# Binding a Prevent-Host-Death Protein: Helix Face and Loop

A methionine in a loop of the prevent-host-death protein from an Acidobacteriota bacterium offered two kinds of grip: a flexible, nonpolar side chain and a backbone open to hydrogen bonding. Beside it lay helices lined with hydrophobic residues and edged with charges.

Target sequence: MLTYSTTVLGNGEICPISEMLGRRRVRAINPRSQEGRELLRSGQVTIQVRDGRCFSGMPVIEIFDRLVADVRREETDPSTDPRAREELGRLGETLSNQRDDYS

Starting minibinder: MSEEEVELSEEDEKALKEVFGDNFRLILRLFRIAERRGDPELLGLLIALGGVKAGALIKIRPVEVSYEVDENMTAKEAIEEIKRIIKDVKENQ

Predicted structure:
């Protein structure tokens, strides 16, 4: 399902709109473009307010899940030397355990 | 010279170890991997993890974390962002 999110900064500026497929950002949309203005006007954009900086809010569990996936990908990459592979394996296990604390 | 891409002072190592624990060098490896692959989303995830861990220093368990994503961000810049987060958290205790 395609969704949209953006952030309004404390000074009233609007960050780029993130076009989302599930939890994955697929592209940024300029909020001042025709497409961006139409998305904002239609109310299809979830707006978050945060002081001072553009950001995309991500659930902590998703942060861990994505990090574990990246670690496992690198661990299994044929170019990864055996020492790095062992270290990445332990890191992946550590992150998975820490992730469970947030579920 | 295992960390030629990222210079760490003794103070920086202390800060990163306080936040990431004994695995901070493995976290540094992830920063280098993200930079090598040109993967700013992974750098952003690492900054976000830094935010989660910095919050834990003051007993905060966030549900969501915001982070900045910059397509040109280097590993050094991402580490500097984490250092700023740690400093901010400590100053707000």
């Amino acid at each position: 399902m395609l969704t949209y999110s953006t952030t309004v900064l404390g000074n009233g500026e609007i960050c780029p709109i993130s076009e989302m497929l599930g939890r994955r950002r697929v592209r940024a949309i300029n909020p001042r473009s025709q497409e961006g203005r139409e998305l904002l006007r239609s109310g299809q954009v979830t707006i978050q307010v945060r002081d001072g900086r553009c950001f995309s809010g991500m659930p902590v569990i998703e942060i861990f899940d994505r990090l574990v996936a990246d670690v496992r990908r690198e661990e299994t990459d044929p170019s990864t030397d055996p020492r790095a592979r062992e270290e990445l394996g332990r890191l992946g296990e550590t992150l998975s355990n820490q992730r469970d604390d947030y579920s | 010279m295992s960390e030629e891409e990222v210079e760490l002072s003794e103070e920086d190592e202390k800060a990163l170890k306080e936040v990431f624990g004994d695995n901070f060098r493995l976290i540094l490896r992830l920063f280098r991997i993200a930079e090598r692959r040109g993967d700013p989303e992974l750098l952003g995830l690492l900054i976000a993890l830094g935010g989660v861990k910095a919050g834990a220093l003051i007993k905060i368990r966030p549900v969501e974390v915001s982070y900045e994503v910059d397509e040109n961000m280097t590993a050094k810049e991402a580490i500097e962002e984490i250092k700023r987060i740690i400093k901010d958290v400590k100053e707000n205790q």

The 93-residue binder laid its second and third helices against that surface, while the following loop paired with the backbone of target Met58 and Val60. Every structure and outcome here was computed, and none was confirmed by experiment. Each round's substitutions were made in the baseline, the best design up to that point.

## Round 1: L26H/V63F/E64L/Y67N

On a first pass, L26H/V63F/E64L/Y67N seemed to hurt predicted binding badly. In helix 2, binder Leu26 had rested against target Glu87 and Leu91. In the loop, Val63 had paired with the backbone of target Val60, Glu64 had lain against Met58 and Pro59, and Tyr67 had grazed Met58. The variant could not be placed reliably, leaving the cause unresolved.

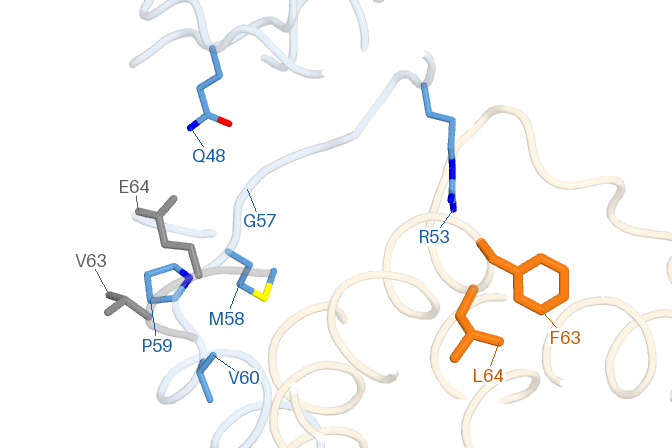
E64L and V63F overlaid on the baseline pose near target Met58, Pro59 and Val60, with old side chains gray, new ones orange and target residues blue. The close-ups each come from a single predicted structure, whose polar contacts are dashed; the text goes by what most predictions agree on, which may be fewer bonds.

## Round 2: R37Y/R61N/Y67A/E68Y

Per the model, R37Y/R61N/Y67A/E68Y probably impaired recognition of the target. It relieved a like-charge approach between helix 2's Arg37 and target Arg73, but removed the salt bridge from the loop's Glu68 to target Arg53. Binder Arg61 and Tyr67 had made little contact. The lost bridge may have mattered, though no dependable pose emerged.

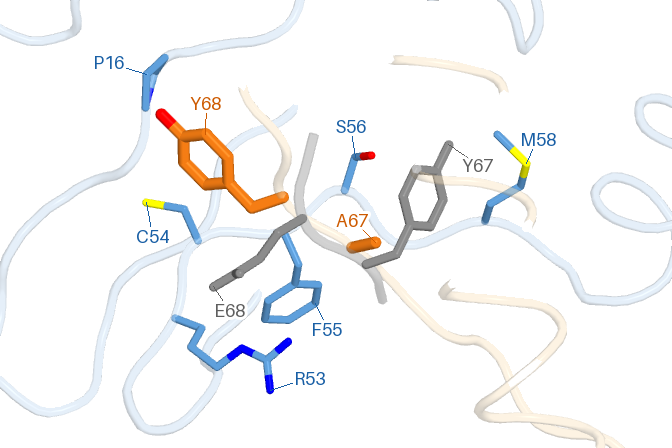
E68Y and Y67A overlaid on the baseline pose near target Arg53, Phe55 and Met58.

## Round 3: R29Y/L46E

With R29Y/L46E, the binder was predicted to bind far less avidly. Binder Arg29, in helix 2, had formed a salt bridge with target Glu87, and Leu46, in helix 3, had touched target Leu67. Breaking an ion pair and setting a carboxylate against leucine could both be costly, but the complex was too uncertain to distinguish them.

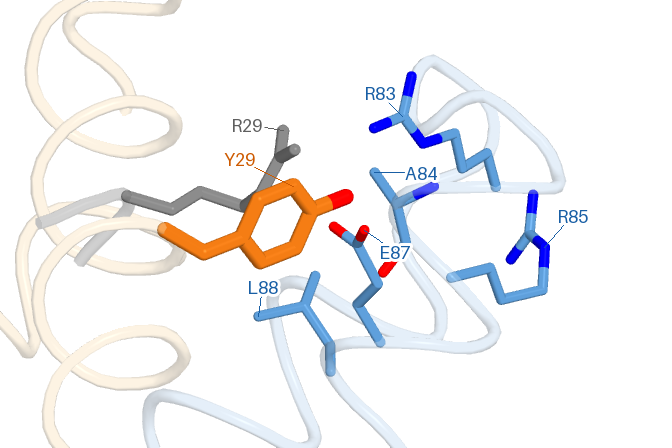
R29Y overlaid on the baseline pose near target Arg83, Glu87 and Leu88.

## Round 4: L30K/L45F

The L30K/L45F variant's modelled engagement with the target faded sharply. Binder Leu30 had met target Val71 and Leu91, while Leu45, in helix 3, had nestled among Met58, Ile63, Arg66 and Leu67. No trustworthy arrangement was found; lysine's charge and phenylalanine's rigid bulk were both plausible liabilities.

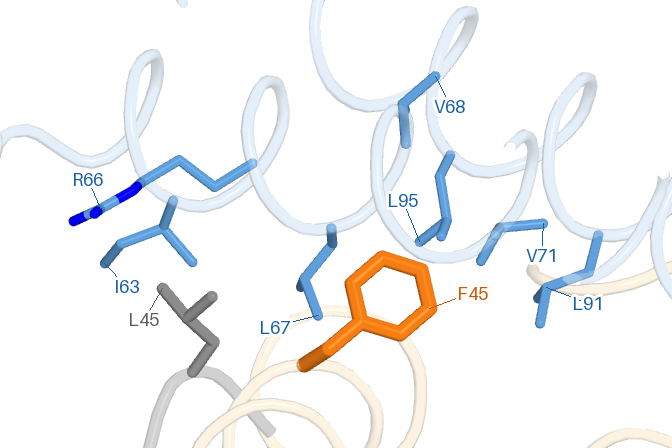
L45F overlaid on the baseline pose near target Ile63, Arg66 and Leu67.

## Round 5: E64L/Y67W

In the calculation, E64L/Y67W appeared to compromise binding severely. Both loop positions had bordered target Met58, and the variant had no well-defined placement. Greater hydrophobicity alone evidently did not suit this stretch.

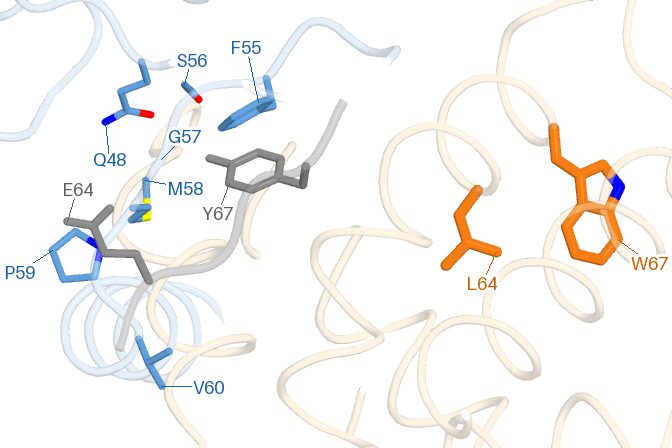
E64L and Y67W overlaid on the baseline pose near target Phe55, Met58 and Pro59.

## Round 6: L45F/K53R/V63D/E68D

L45F/K53R/V63D/E68D seemed to hurt predicted binding greatly. Besides enlarging binder Leu45 again, it altered helix 3's Lys53, which had hydrogen-bonded to target Gln98, and the backbone-paired Val63. Aspartate also shortened the side chain that had reached target Arg53. Without a credible pose, no single substitution could be blamed.

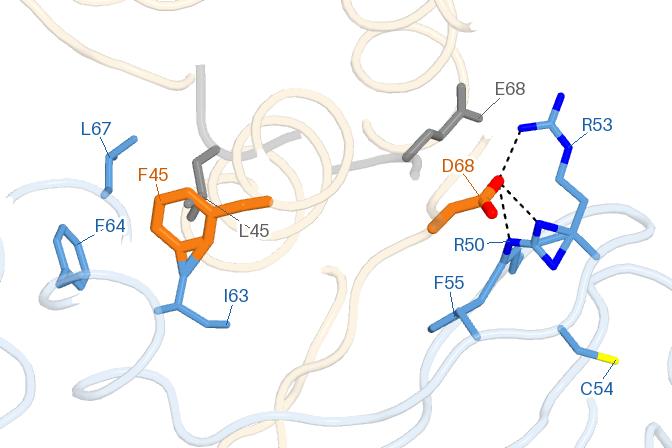
L45F and E68D with target Arg53, Ile63, Phe64 and Leu67.

## Round 7: E41D/R61Y

According to the model, E41D/R61Y probably weakened recognition. Binder Glu41, in helix 3, had only brushed target Arg66, and the loop's Arg61 had no consistent partner. These sparse contacts did not explain the result, and the variant's position was uncertain.

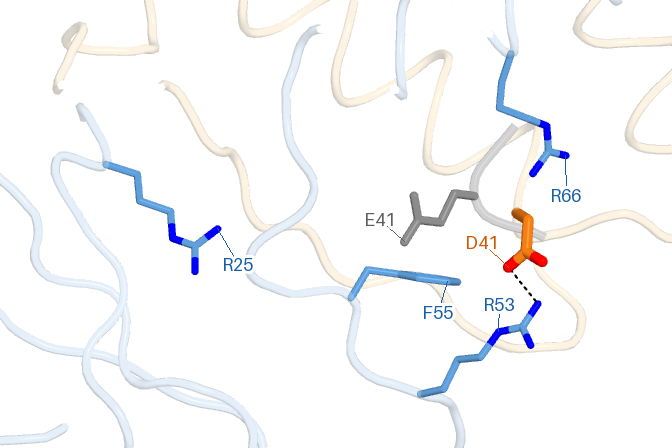
E41D with target Arg53, Phe55 and Arg66.

## Round 8: L26A/Y67V

With L26A/Y67V, the binder was expected to bind far more avidly. Binder Ala26 retained leucine's contacts with target Glu87 and Leu91, while Val67 gave up tyrosine's faint touch on Met58. The binder shifted, and its Asn23 formed hydrogen bonds with target Thr94 and the backbone of Leu91. The Leu30 contact with target Val71 and the Arg36 salt bridge to target Glu74 disappeared.

The smaller side chain may have let helix 2 settle closer, although neither substitution was tested alone. This design became the baseline.

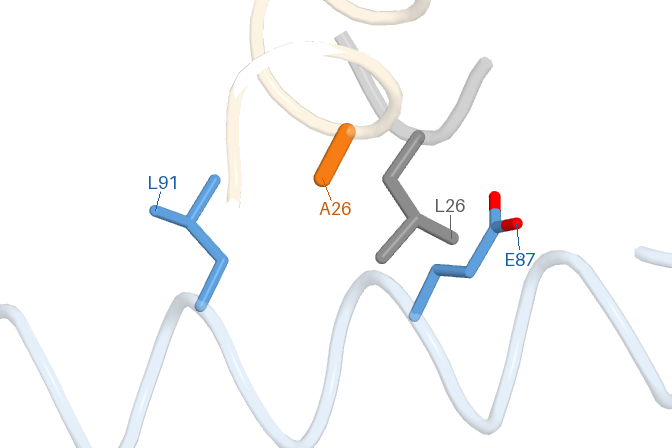
L26A with target Glu87 and Leu91.

## Round 9: I33V/G55H

The I33V/G55H variant's predicted engagement intensified. In helix 2, Val33 lay against target Glu74 as isoleucine had; in helix 3, His55 had no more lasting contact than glycine. The pose moved, but these contacts did not account for the gain. Both substitutions were carried forward.

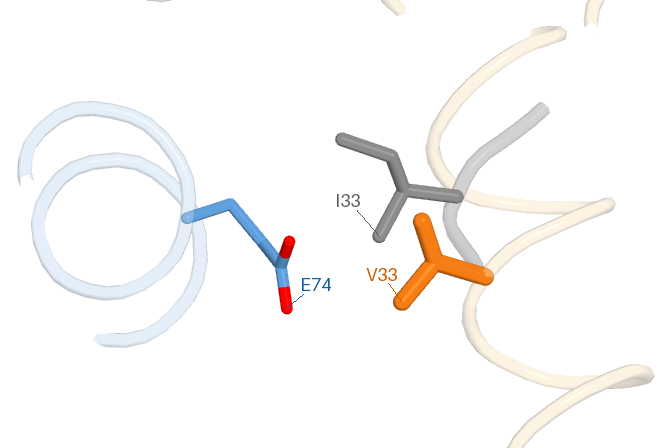
I33V beside target Glu74.

## Round 10: V52I/K53N/V63D/E64H

By the computed result, V52I/K53N/V63D/E64H appeared to boost binding. In helix 3, Ile52 kept target Val60 and Phe64 and traded Tyr102 for Ile63, perhaps filling that hydrophobic patch better. Binder Asn53 preserved the hydrogen bond to target Gln98.

In the loop, Asp63 maintained the pairing with target Val60, which used backbone atoms rather than the side chain, and His64 still covered Gly57, Met58 and Pro59. As the pose adjusted, binder Ser66 gained a backbone hydrogen bond with target Tyr4. All four substitutions entered the baseline, their separate contributions unknown.

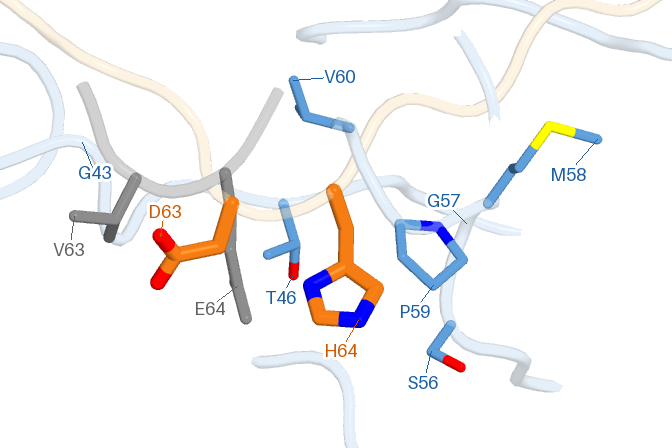
E64H and V63D along target Gly57, Met58, Pro59 and Val60.

## Round 11: L45E/L49M/I52V/E81I

L45E/L49M/I52V/E81I seemed roughly neutral for predicted binding. Binder Glu45 lost target Leu2 and Ile63 and approached the like-charged Asp70, Val52 withdrew from Ile63 and Phe64, and Asn53 released Gln98. Meanwhile, helix 3's Met49 added target Ile63 to its contacts, and helix 4's Ile81 reached target Val49. Gains and losses may have cancelled in the shifted pose. The baseline was retained.

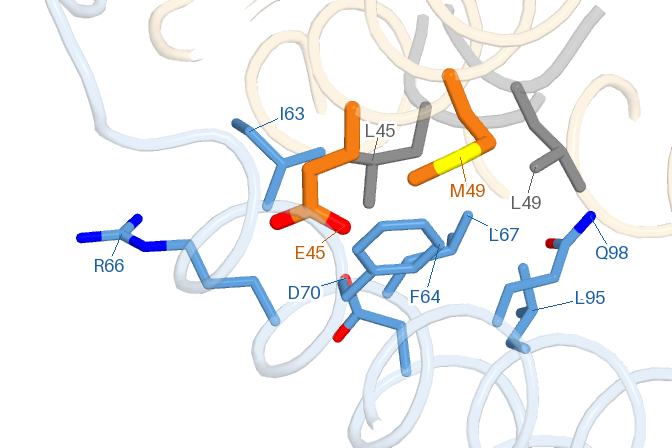
L45E and L49M among target Ile63, Phe64, Arg66, Leu67 and Asp70.

## Round 12: L45V/D70M

Per the model, L45V/D70M probably impaired recognition. The shorter binder Val45 exchanged target Leu2 and Arg66 for Ile47, and the loop's Met70 met target Arg50. The binder moved, pulling His64 off target Gly57 and Met58, and Leu30 off Leu88. New contacts, including a backbone bond from Val65 to target Thr46, apparently did not compensate.

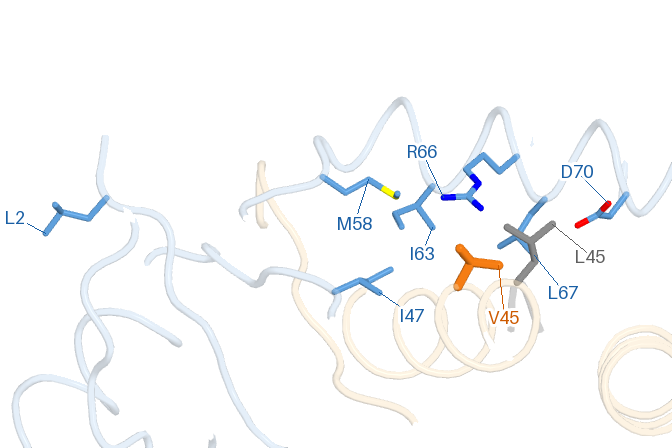
L45V among target Leu2, Ile47, Ile63 and Leu67.

## Round 13: A26R/L49S

With A26R/L49S, the modelled binder may well have bound far less avidly. Binder Ala26 had fitted against target Glu87, Leu88 and Leu91, and Leu49 against Phe64, Leu67 and Leu95. Arginine could have crowded the first site and serine underfilled the second, but no reliable complex was available to check this.

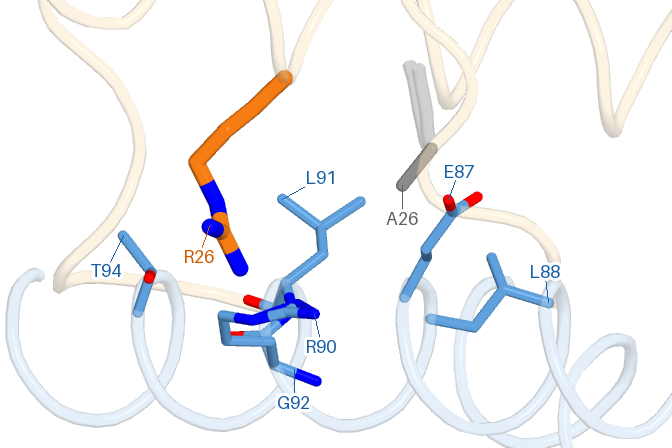
A26R overlaid on the baseline pose near target Glu87, Leu88 and Leu91.

## Round 14: V33L/E71L

The V33L/E71L variant's predicted engagement faded. Binder Leu33 scarcely met target Glu74, while the loop's Leu71 found target Val49. In the new pose, binder Ile52 and Val65 both lost target Ile63, and Val65 also lost Tyr4. A peripheral contact seemed poor payment for central packing.

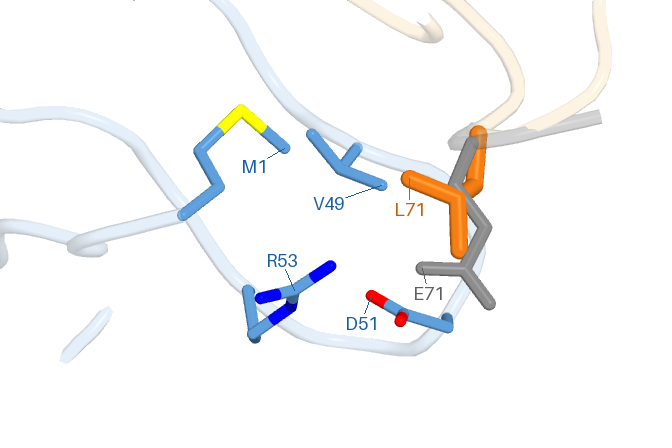
E71L near target Val49, with the earlier binder overlaid on the new pose.

## Round 15: E41W/L42Y/R61T/H64L

In the prediction, E41W/L42Y/R61T/H64L appeared to compromise binding heavily. Binder Trp41 replaced the baseline's salt bridge to target Arg66 with packing on Ile47, Phe55 and Met58, while Tyr42 stayed against Asp70. Thr61 lost arginine's contacts with target Tyr102 and the Asp101 backbone, and Leu64 left Gly57, Met58 and Pro59. The Ser66 backbone bond to target Tyr4 also broke, suggesting that the loop had slipped out of register.

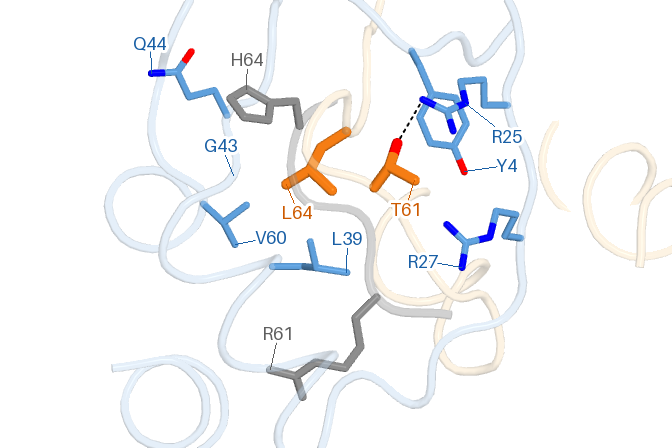
H64L and R61T near target Tyr4, Gln44 and Val60, with the earlier binder overlaid on the new pose.

## Round 16: L46F/V65K/D70E/E71A

L46F/V65K/D70E/E71A seemed to hurt predicted binding markedly. Binder Leu46, Asp70 and Glu71 had made little or no contact, but the loop's Val65 had sat against target Tyr4 and Ile63 while pairing with the Met58 backbone. Lysine in that nonpolar niche was the likeliest cause, though the pose remained unresolved.

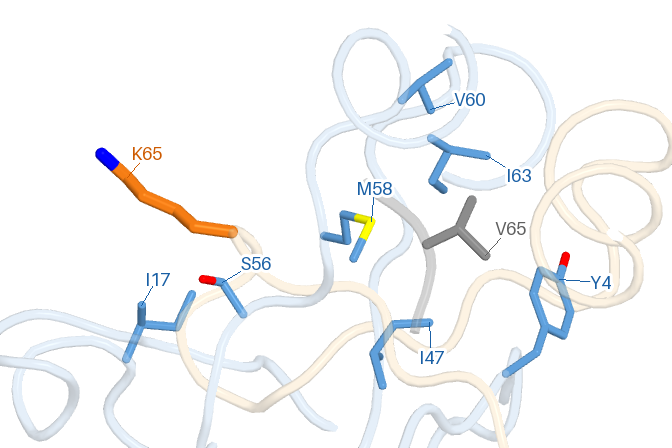
V65K overlaid on the baseline pose near target Tyr4, Met58 and Ile63.

## The resulting design

The best design came from round 10 and combined L26A/I33V/V52I/K53N/G55H/V63D/E64H/Y67V. Its interface was modelled with confidence, and its predicted binding far exceeded that of the start.

Final minibinder: MSEEEVELSEEDEKALKEVFGDNFRAILRLFRVAERRGDPELLGLLIALGGINAHALIKIRPDHVSVEVDENMTAKEAIEEIKRIIKDVKENQ

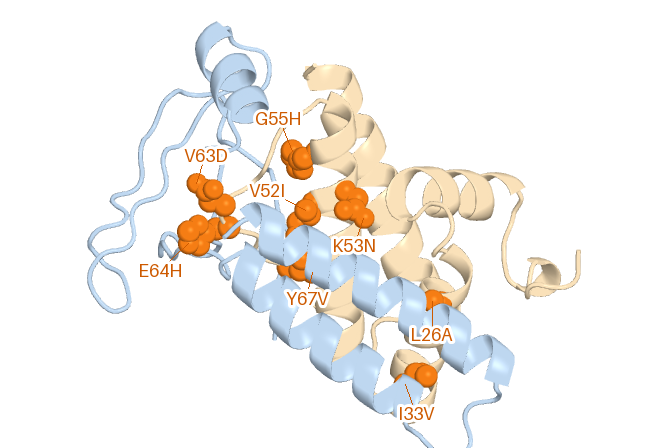
The final complex, with the target pale blue, the binder pale orange and side chains that differ from the start as orange spheres.

## What the target asks of a binder

Because substitutions came in groups, the preferences at single positions remained inferences. In helix 3, the predictions favored aliphatic side chains at binder positions 45, 49 and 52, covering target Val60, Ile63, Phe64, Leu67 and Leu95, although one combination tolerated Glu45. In helix 2, they favored a small residue at 26 against target Leu91, leucine at 30 and valine at 33.

They also favored a loop whose backbone, from binder position 63 to 68, paired with target Val60, Met58, and Leu2 through Tyr4, with histidine at 64 and a compact nonpolar residue at 65. Polar contacts framed this core: binder Asn23 with target Thr94, Arg37 with Glu74, Glu41 with Arg66, Asn53 with Gln98, and Arg61 with the Asp101 backbone.

The changes to avoid, each seen only in variants predicted to bind more weakly, were histidine or arginine at binder position 26, lysine at 30 or 65, phenylalanine or valine at 45, serine at 49 and leucine at 64.